Scientist: The target is the Nudix hydrolase domain of Arabidopsis thaliana chloroplastic Nudix hydrolase 14: ARGPAVAVLILLESDGETYAVLTEQVRVPTGKIVLELPAGMLDDDKGDFVGTAVREVEEEIGIKLKKEDMVDLTAFLDPSTGYRIFPSPGGCDEEMSVFLYRGQVEKETIRQLQGKETGLREHGEFIKVRLIPYRELWRKTADAKVLMSIGLYE

The starting design is a 68-residue minibinder: NEEEEYIEFIRRLLGFSEYYYREAIYYYKKGDSEENYKYYKYYRSMYEILSQIIIRLIRRLRRRRANQ

Modelled complex:
Amino acid sequence: ARGPAVAVLILLESDGETYAVLTEQVRVPTGKIVLELPAGMLDDDKGDFVGTAVREVEEEIGIKLKKEDMVDLTAFLDPSTGYRIFPSPGGCDEEMSVFLYRGQVEKETIRQLQGKETGLREHGEFIKVRLIPYRELWRKTADAKVLMSIGLYE
Amino acid sequence: NEEEEYIEFIRRLLGFSEYYYREAIYYYKKGDSEENYKYYKYYRSMYEILSQIIIRLIRRLRRRRANQ
Repeated sequence: ARGPAVAVLILLESDGETYAVLTEQVRVPTGKIVLELPAGMLDDDKGDFVGTAVREVEEEIGIKLKKEDMVDLTAFLDPSTGYRIFPSPGGCDEEMSVFLYRGQVEKETIRQLQGKETGLREHGEFIKVRLIPYRELWRKTADAKVLMSIGLYE
Repeated sequence: NEEEEYIEFIRRLLGFSEYYYREAIYYYKKGDSEENYKYYKYYRSMYEILSQIIIRLIRRLRRRRANQ
């Protein structure tokens, strides 16, 4: 199998406040609302994890990130881990790299992004962009991958 | 206060770590099929990653307390 995944912990700063950008969606089997990192899959992009991350964020969130501002958080893991987080139990060949992006934005950008609907409506799913004050993020997510990204960033 | 929130965060990570550990043991005992190995590998790897993060956070907490 092929197609490792990338995700981004996006931290946008405006007027001294830091917001994390996540996607909100309902998990059909449980009906629970889940806050997740923006993420995408590599198809044939050998080694271009950063480019894939930028592209997926633009598609899912609608903002253009600068490649040079991306930091590979999973690179800080002990080499014995292979520098990867695994996104699902059924896909042991599917690995996830987590990047950090920090950027300054205008307050208007925060307002425009909050609650923005994007994505996969033709599949019957509804994806909403959510900006969460970073200091509150760990309380508002049940996703292990988000919690791990916070732990790696701290 | 910030230290209490930090400790609560670590506790949440420990909860996930325990869950992944138990799931890894379950699939390890279930059998040698290729599918069971994939699930075992996933849960074991997640447990190992969480352990590294948790240890690092605990060491940081101890350093903060020592500098007070």

How does it sit?

Colleague: Its two helices have no reliable placement on the target. All structures and outcomes here are computed, not measured, so real binding may differ.

Scientist: Take F9H and F16Y in binder helix 1, with K38R and L50F in helix 2, none having known contacts. How does that design compare?

Colleague: It is predicted to bind more weakly than the start, which remains the running best. It too lacks a settled position, so contacts cannot explain why.

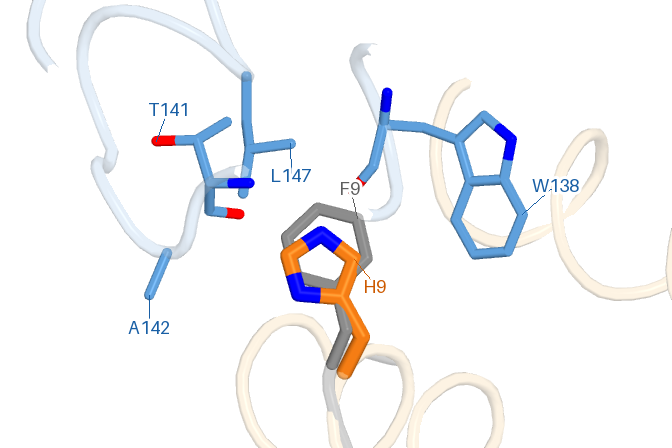
F9H, with the old binder overlaid on the new pose, shows the old side chain gray, the new orange, and target W138, T141, A142 and L147 blue. Here and below, any dashes link polar atoms that lie close in one sampled model; the discussion ignores those that don't recur across predictions.

Scientist: Might F9I with Y39H, again without known contacts, bind more poorly?

Colleague: Yes, poorer binding is expected. The placement stays uncertain, leaving no structural explanation.

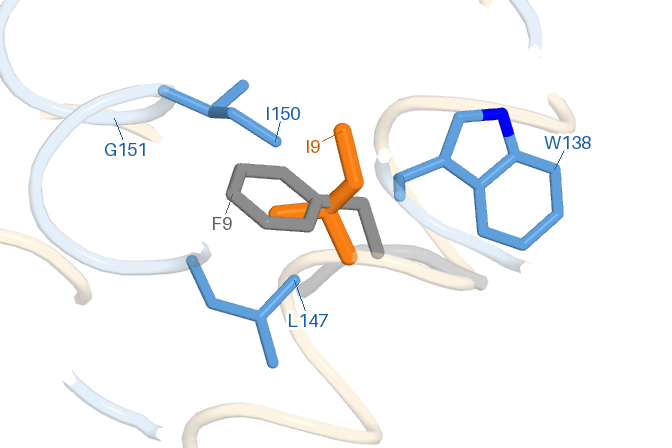
F9I is shown with target W138, L147, I150 and G151.

Scientist: Is F16V with K38R stronger or weaker than the unplaced start?

Colleague: Stronger, by prediction, and it becomes the running best. The binder now settles: its V16 grazes target A144 and L147, and its R38 rests against target C92. Neither substitution can be credited alone.

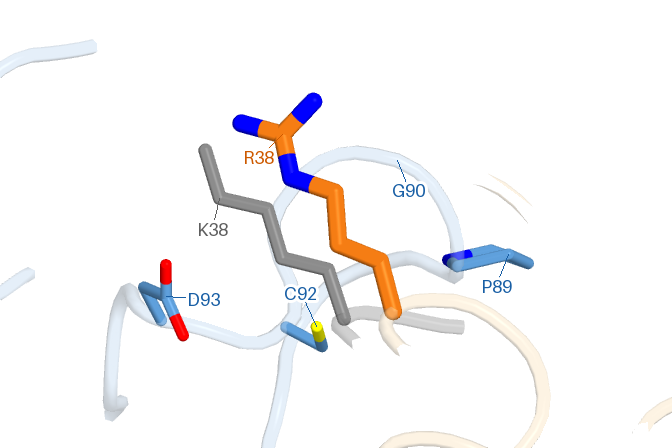
K38R is shown with target P89, G90, C92 and D93.

Scientist: How do E8V, F9M, R38S and Y42W change binding? In order, the old residues touch target W138 and R139; W138, I150 and G151; C92; and F86, S88 and P89.

Colleague: They sharply erode predicted binding and are dropped. No dependable pose remains. Losing binder E8's salt bridge to target R139 while reshaping two aromatic contacts may disturb both helices.

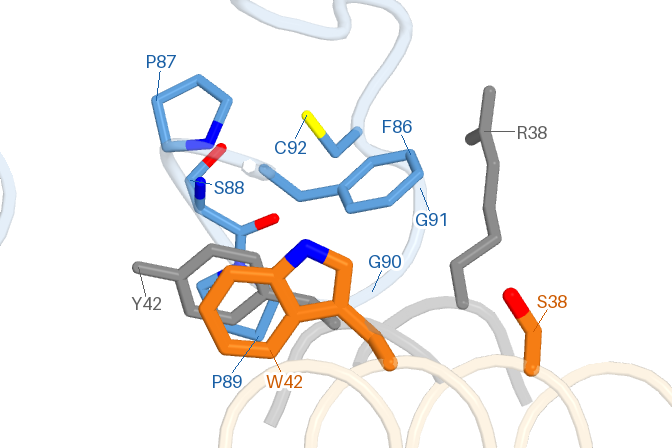
Y42W and R38S are shown with the target stretch from F86 to C92.

Scientist: Describe binding with E5D, R12K, K41R and R62E. Binder E5 pairs with target R139. Binder R12 hydrogen-bonds to the target backbone at W138 and T141 and lies against W138 and L147. Binder K41 grazes target C92, while binder R62 has no steady partner.

Colleague: This design is modelled to bind more tightly, and all four carry forward. Binder D5 and K12 keep the same charges and contacts with shorter side chains, while R41 and E62 have no steady partners. The contacts don't explain the gain.

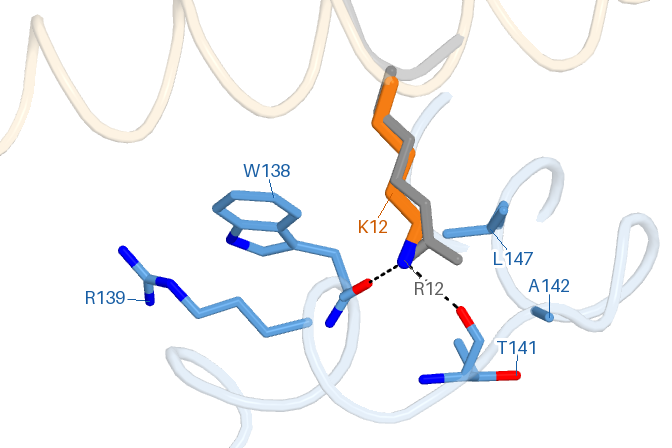
R12K is shown with target W138, R139, T141 and L147.

Scientist: Might Y19W with S45G bind more poorly? Binder Y19 has no lasting contact, and S45 touches target F86.

Colleague: No, predicted binding is similar, so the running best stands. Binder W19 stays unengaged and G45 only brushes target F86. Contacts gained by binder R38 with target C92, and binder R56 with target E154's backbone, may compensate.

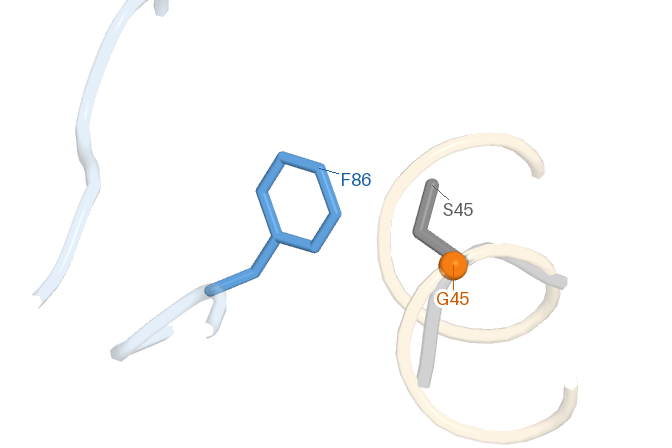
S45G is shown with target F86.

Scientist: Is a design with F9K, Y42V and R56E stronger or weaker? Binder F9 sits against target W138, I150 and G151, and binder Y42 against the target loop around F86. Binder R56 hydrogen-bonds to the target backbone at G151 and L152.

Colleague: Far weaker in the prediction, with no clear placement. A charge in a nonpolar site, a lost ring, and an acid facing backbone carbonyls could each contribute.

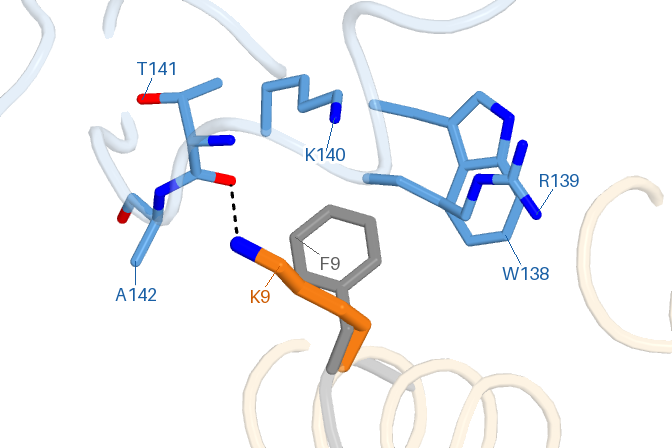
F9K, with the old binder overlaid on the new pose, is shown with target W138 through A142.

Scientist: What do D5E, Y39F, Q52Y and I53M do? The old residues respectively meet target R139; P89; D78, including its backbone; and M148, G151 and L152.

Colleague: They greatly reduce expected binding, and the pose becomes uncertain. Glutamate already paired with target R139 earlier, so suspicion falls more on helix 2, where tyrosine may not reproduce binder Q52's hydrogen bond.

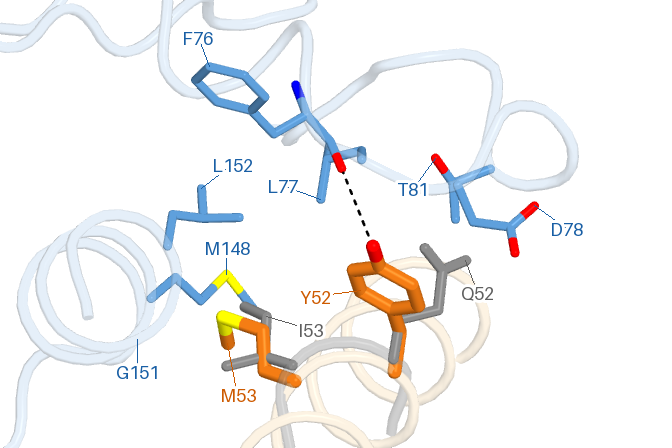
I53M and Q52Y are shown with target L77, D78, M148, G151 and L152.

Scientist: How does V16Y with R60K compare? Binder V16 brushes target A144 and L147, and binder R60 hydrogen-bonds to target E154's backbone.

Colleague: It is predicted to bind much like the running best and isn't kept. Binder K60 retains that bond, while Y16 settles against target A142, A144 and L147, bonding to A142's backbone. The pose shifts, however, and binder Y39 and Y42 lose loop contacts, so gains and losses may cancel.

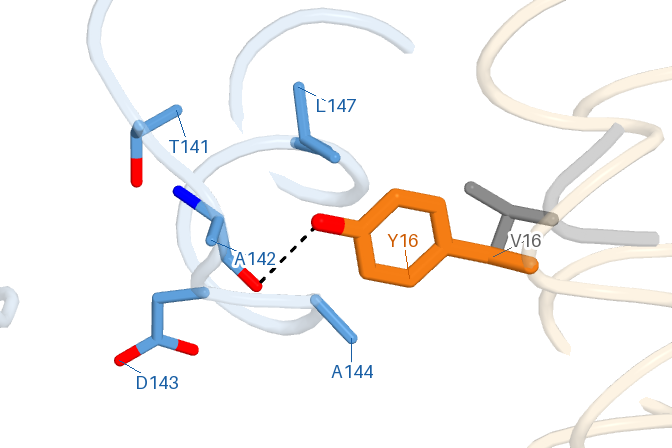
V16Y is shown with target A142, A144 and L147.

Scientist: Might F9Y with Y39Q bind more poorly? Binder F9 touches target W138, I150 and G151, and binder Y39 touches target P89.

Colleague: Yes, poorer binding is expected. Both keep those partners and add hydrogen bonds to the target backbone, but binder K12, M46 and I49 lose some packing. The new bonds may not repay that loss and the cost of burying polar groups.

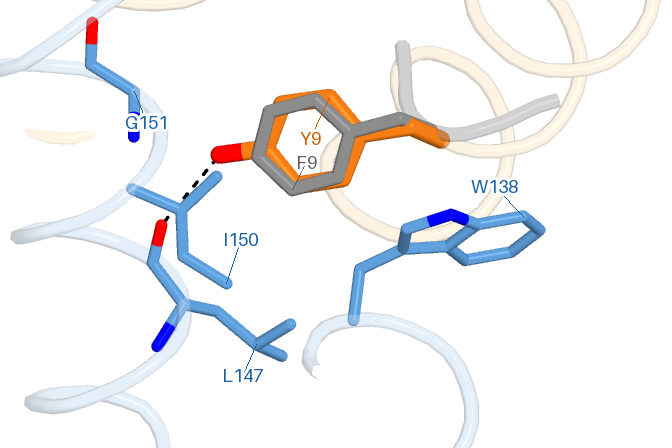
F9Y is shown with target W138, L147, I150 and G151.

Scientist: Do K12M, Y20I and Y43G make a stronger or weaker binder? The lysine bonds to the target backbone at W138 and T141, and the tyrosines touch target A144 and P89, respectively.

Colleague: Much weaker, as computed, with no trustworthy pose. Methionine cannot donate lysine's hydrogen bonds, and removing two rings probably costs packing too.

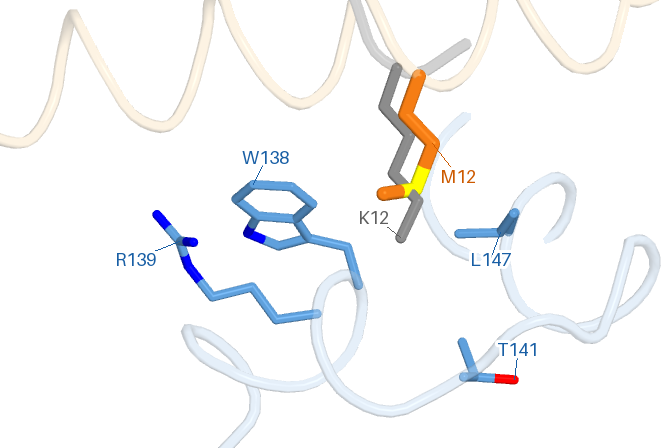
K12M is shown with target W138, R139, T141 and L147.

Scientist: How do Y43L and R56F change binding? Binder Y43 lies against target P89, and binder R56 bonds to the target backbone at G151 and L152.

Colleague: They severely erode predicted binding, leaving the placement unresolved. Phenylalanine offers those carbonyls no donor, and leucine may cover proline less well than a flat ring does.

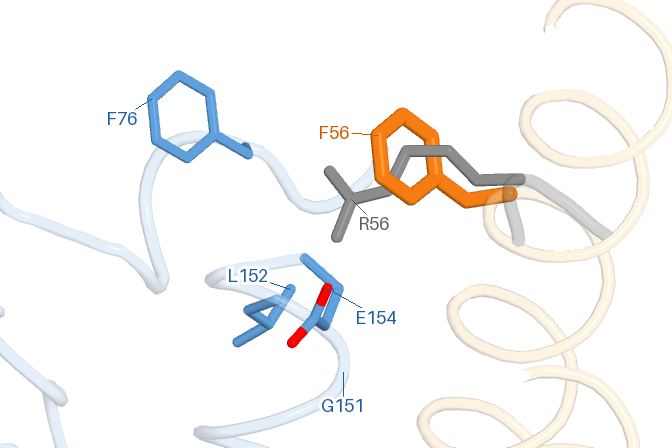
R56F is shown with target F76, G151, L152 and E154.

Scientist: Describe K12T, I53V, L57H and R60N together. Binder K12 holds the target backbone at W138 and T141, binder I53 covers target M148, G151 and L152, and binder L57 and R60 meet target E154.

Colleague: The design is modelled to bind far more weakly and finds no reliable position. Threonine, valine and asparagine may be too short to reach the old partners.

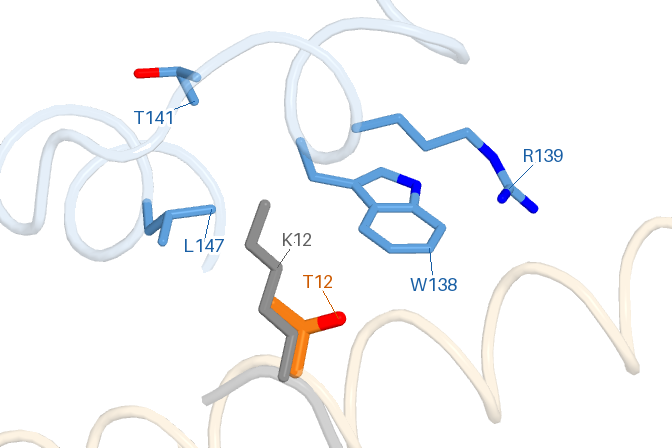
K12T is shown with target W138, R139, T141 and L147.

Scientist: Might F9G, K12D, I53M and R56M give poorer binding? The first two positions touch target W138, and the other two target G151 and L152.

Colleague: Yes, far poorer binding is expected, without a defined pose. Glycine removes the ring, and neither aspartate nor methionine replaces a hydrogen-bond donor, so several anchors probably go together.

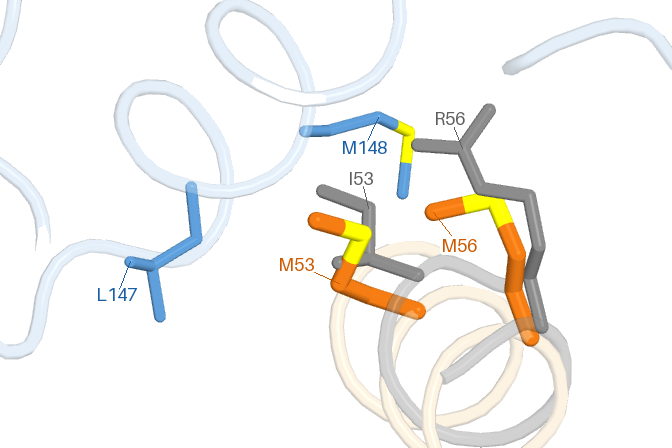
I53M and R56M, with the old binder overlaid on the new pose, are shown with target L147 and M148.

Scientist: Is L13V with M46Y and I53F stronger or weaker? In order, the old residues contact target L147; F86 and M148; and M148, G151 and L152.

Colleague: Weaker, by prediction. Binder V13 loses its contact. Binder Y46 moves to target I85, A144 and K145 and bonds to F86's backbone, while binder F53 meets target I150 and G151. Both rings leave target M148, suggesting that aliphatic chains fit around it better.

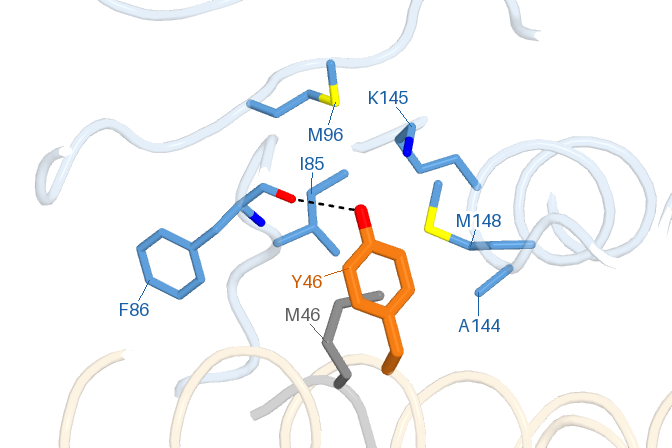
M46Y is shown with target I85, F86, A144, K145 and M148.

Scientist: What do R44Y and R60K do to binding? Binder R44 has no steady partner, and R60 bonds to target E154's backbone.

Colleague: They boost predicted binding, giving a new running best. Binder Y44 makes no lasting contact and K60 keeps the same bond, so the contacts leave this unexplained.

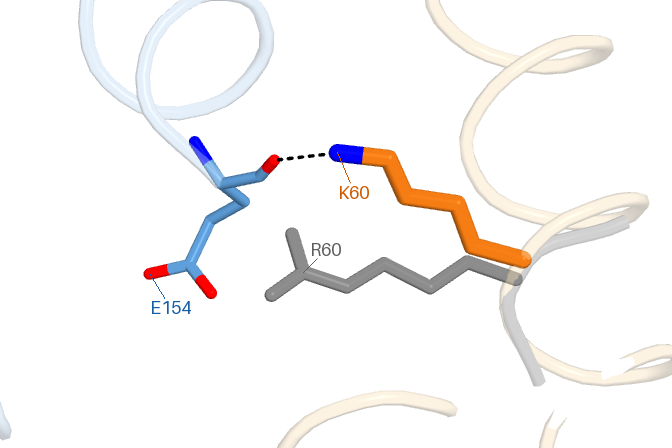
R60K is shown with target E154.

Scientist: How does a design with Y6F, L14M and S45G compare? Binder Y6 grazes target E154, binder L14 has no steady contact, and binder S45 touches target F86.

Colleague: It is predicted to bind slightly more tightly, and all three are kept. Binder F6 still grazes target E154, binder M14 and G45 have no steady partners, and binder I49 leaves target T81. No new contact accounts for the small gain.

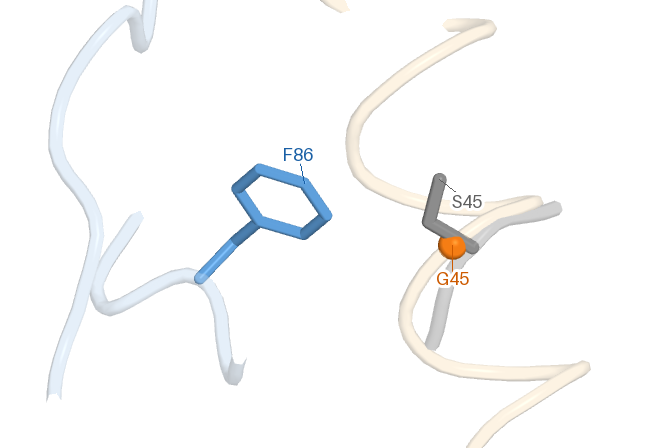
S45G is shown with target F86.

Scientist: Which design is best overall?

Colleague: That one, carrying E5D, Y6F, R12K, L14M, F16V, K38R, K41R, R44Y, S45G, R60K and R62E: NEEEDFIEFIRKLMGVSEYYYREAIYYYKKGDSEENYRYYRYYYGMYEILSQIIIRLIRKLERRRANQ

It is predicted to bind far better than the start, with moderate confidence in its interface.

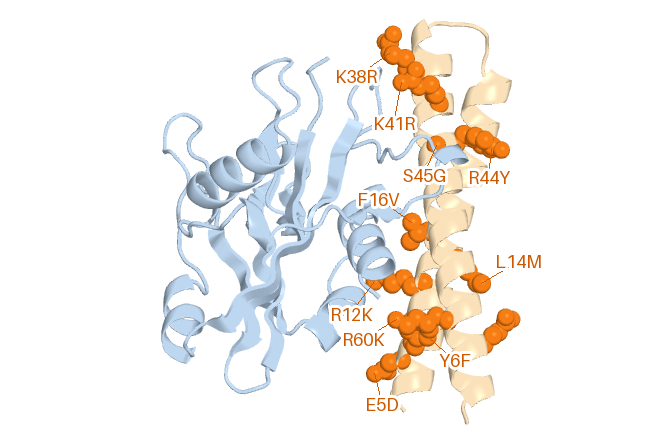
The final complex shows the target pale blue, the binder pale orange, and side chains differing from the start as orange spheres.

Scientist: So what does this target want from a binder?

Colleague: The predictions favor nonpolar packing edged by hydrogen bonds to the target backbone. On helix 1, that means binder F9 against target W138, I150 and G151, binder L13 on target L147, and binder Y20 on target A144. An acid at binder position 5 pairs with target R139, and lysine or arginine at 12 reaches the target backbone at W138 and T141.

On helix 2, they favor binder tyrosines 39, 42 and 43 around target P89, and binder M46, I49, L50 and I53 around target M148. The binder's long donors Q52, R56 and K60 reach the target backbone at D78, F76 and E154, respectively.

They disfavor replacing binder F9, shrinking the loop-facing tyrosines, putting rings at 46 and 53, or removing the long donors at 12 and 56. Because substitutions always come in groups here, each preference remains an inference.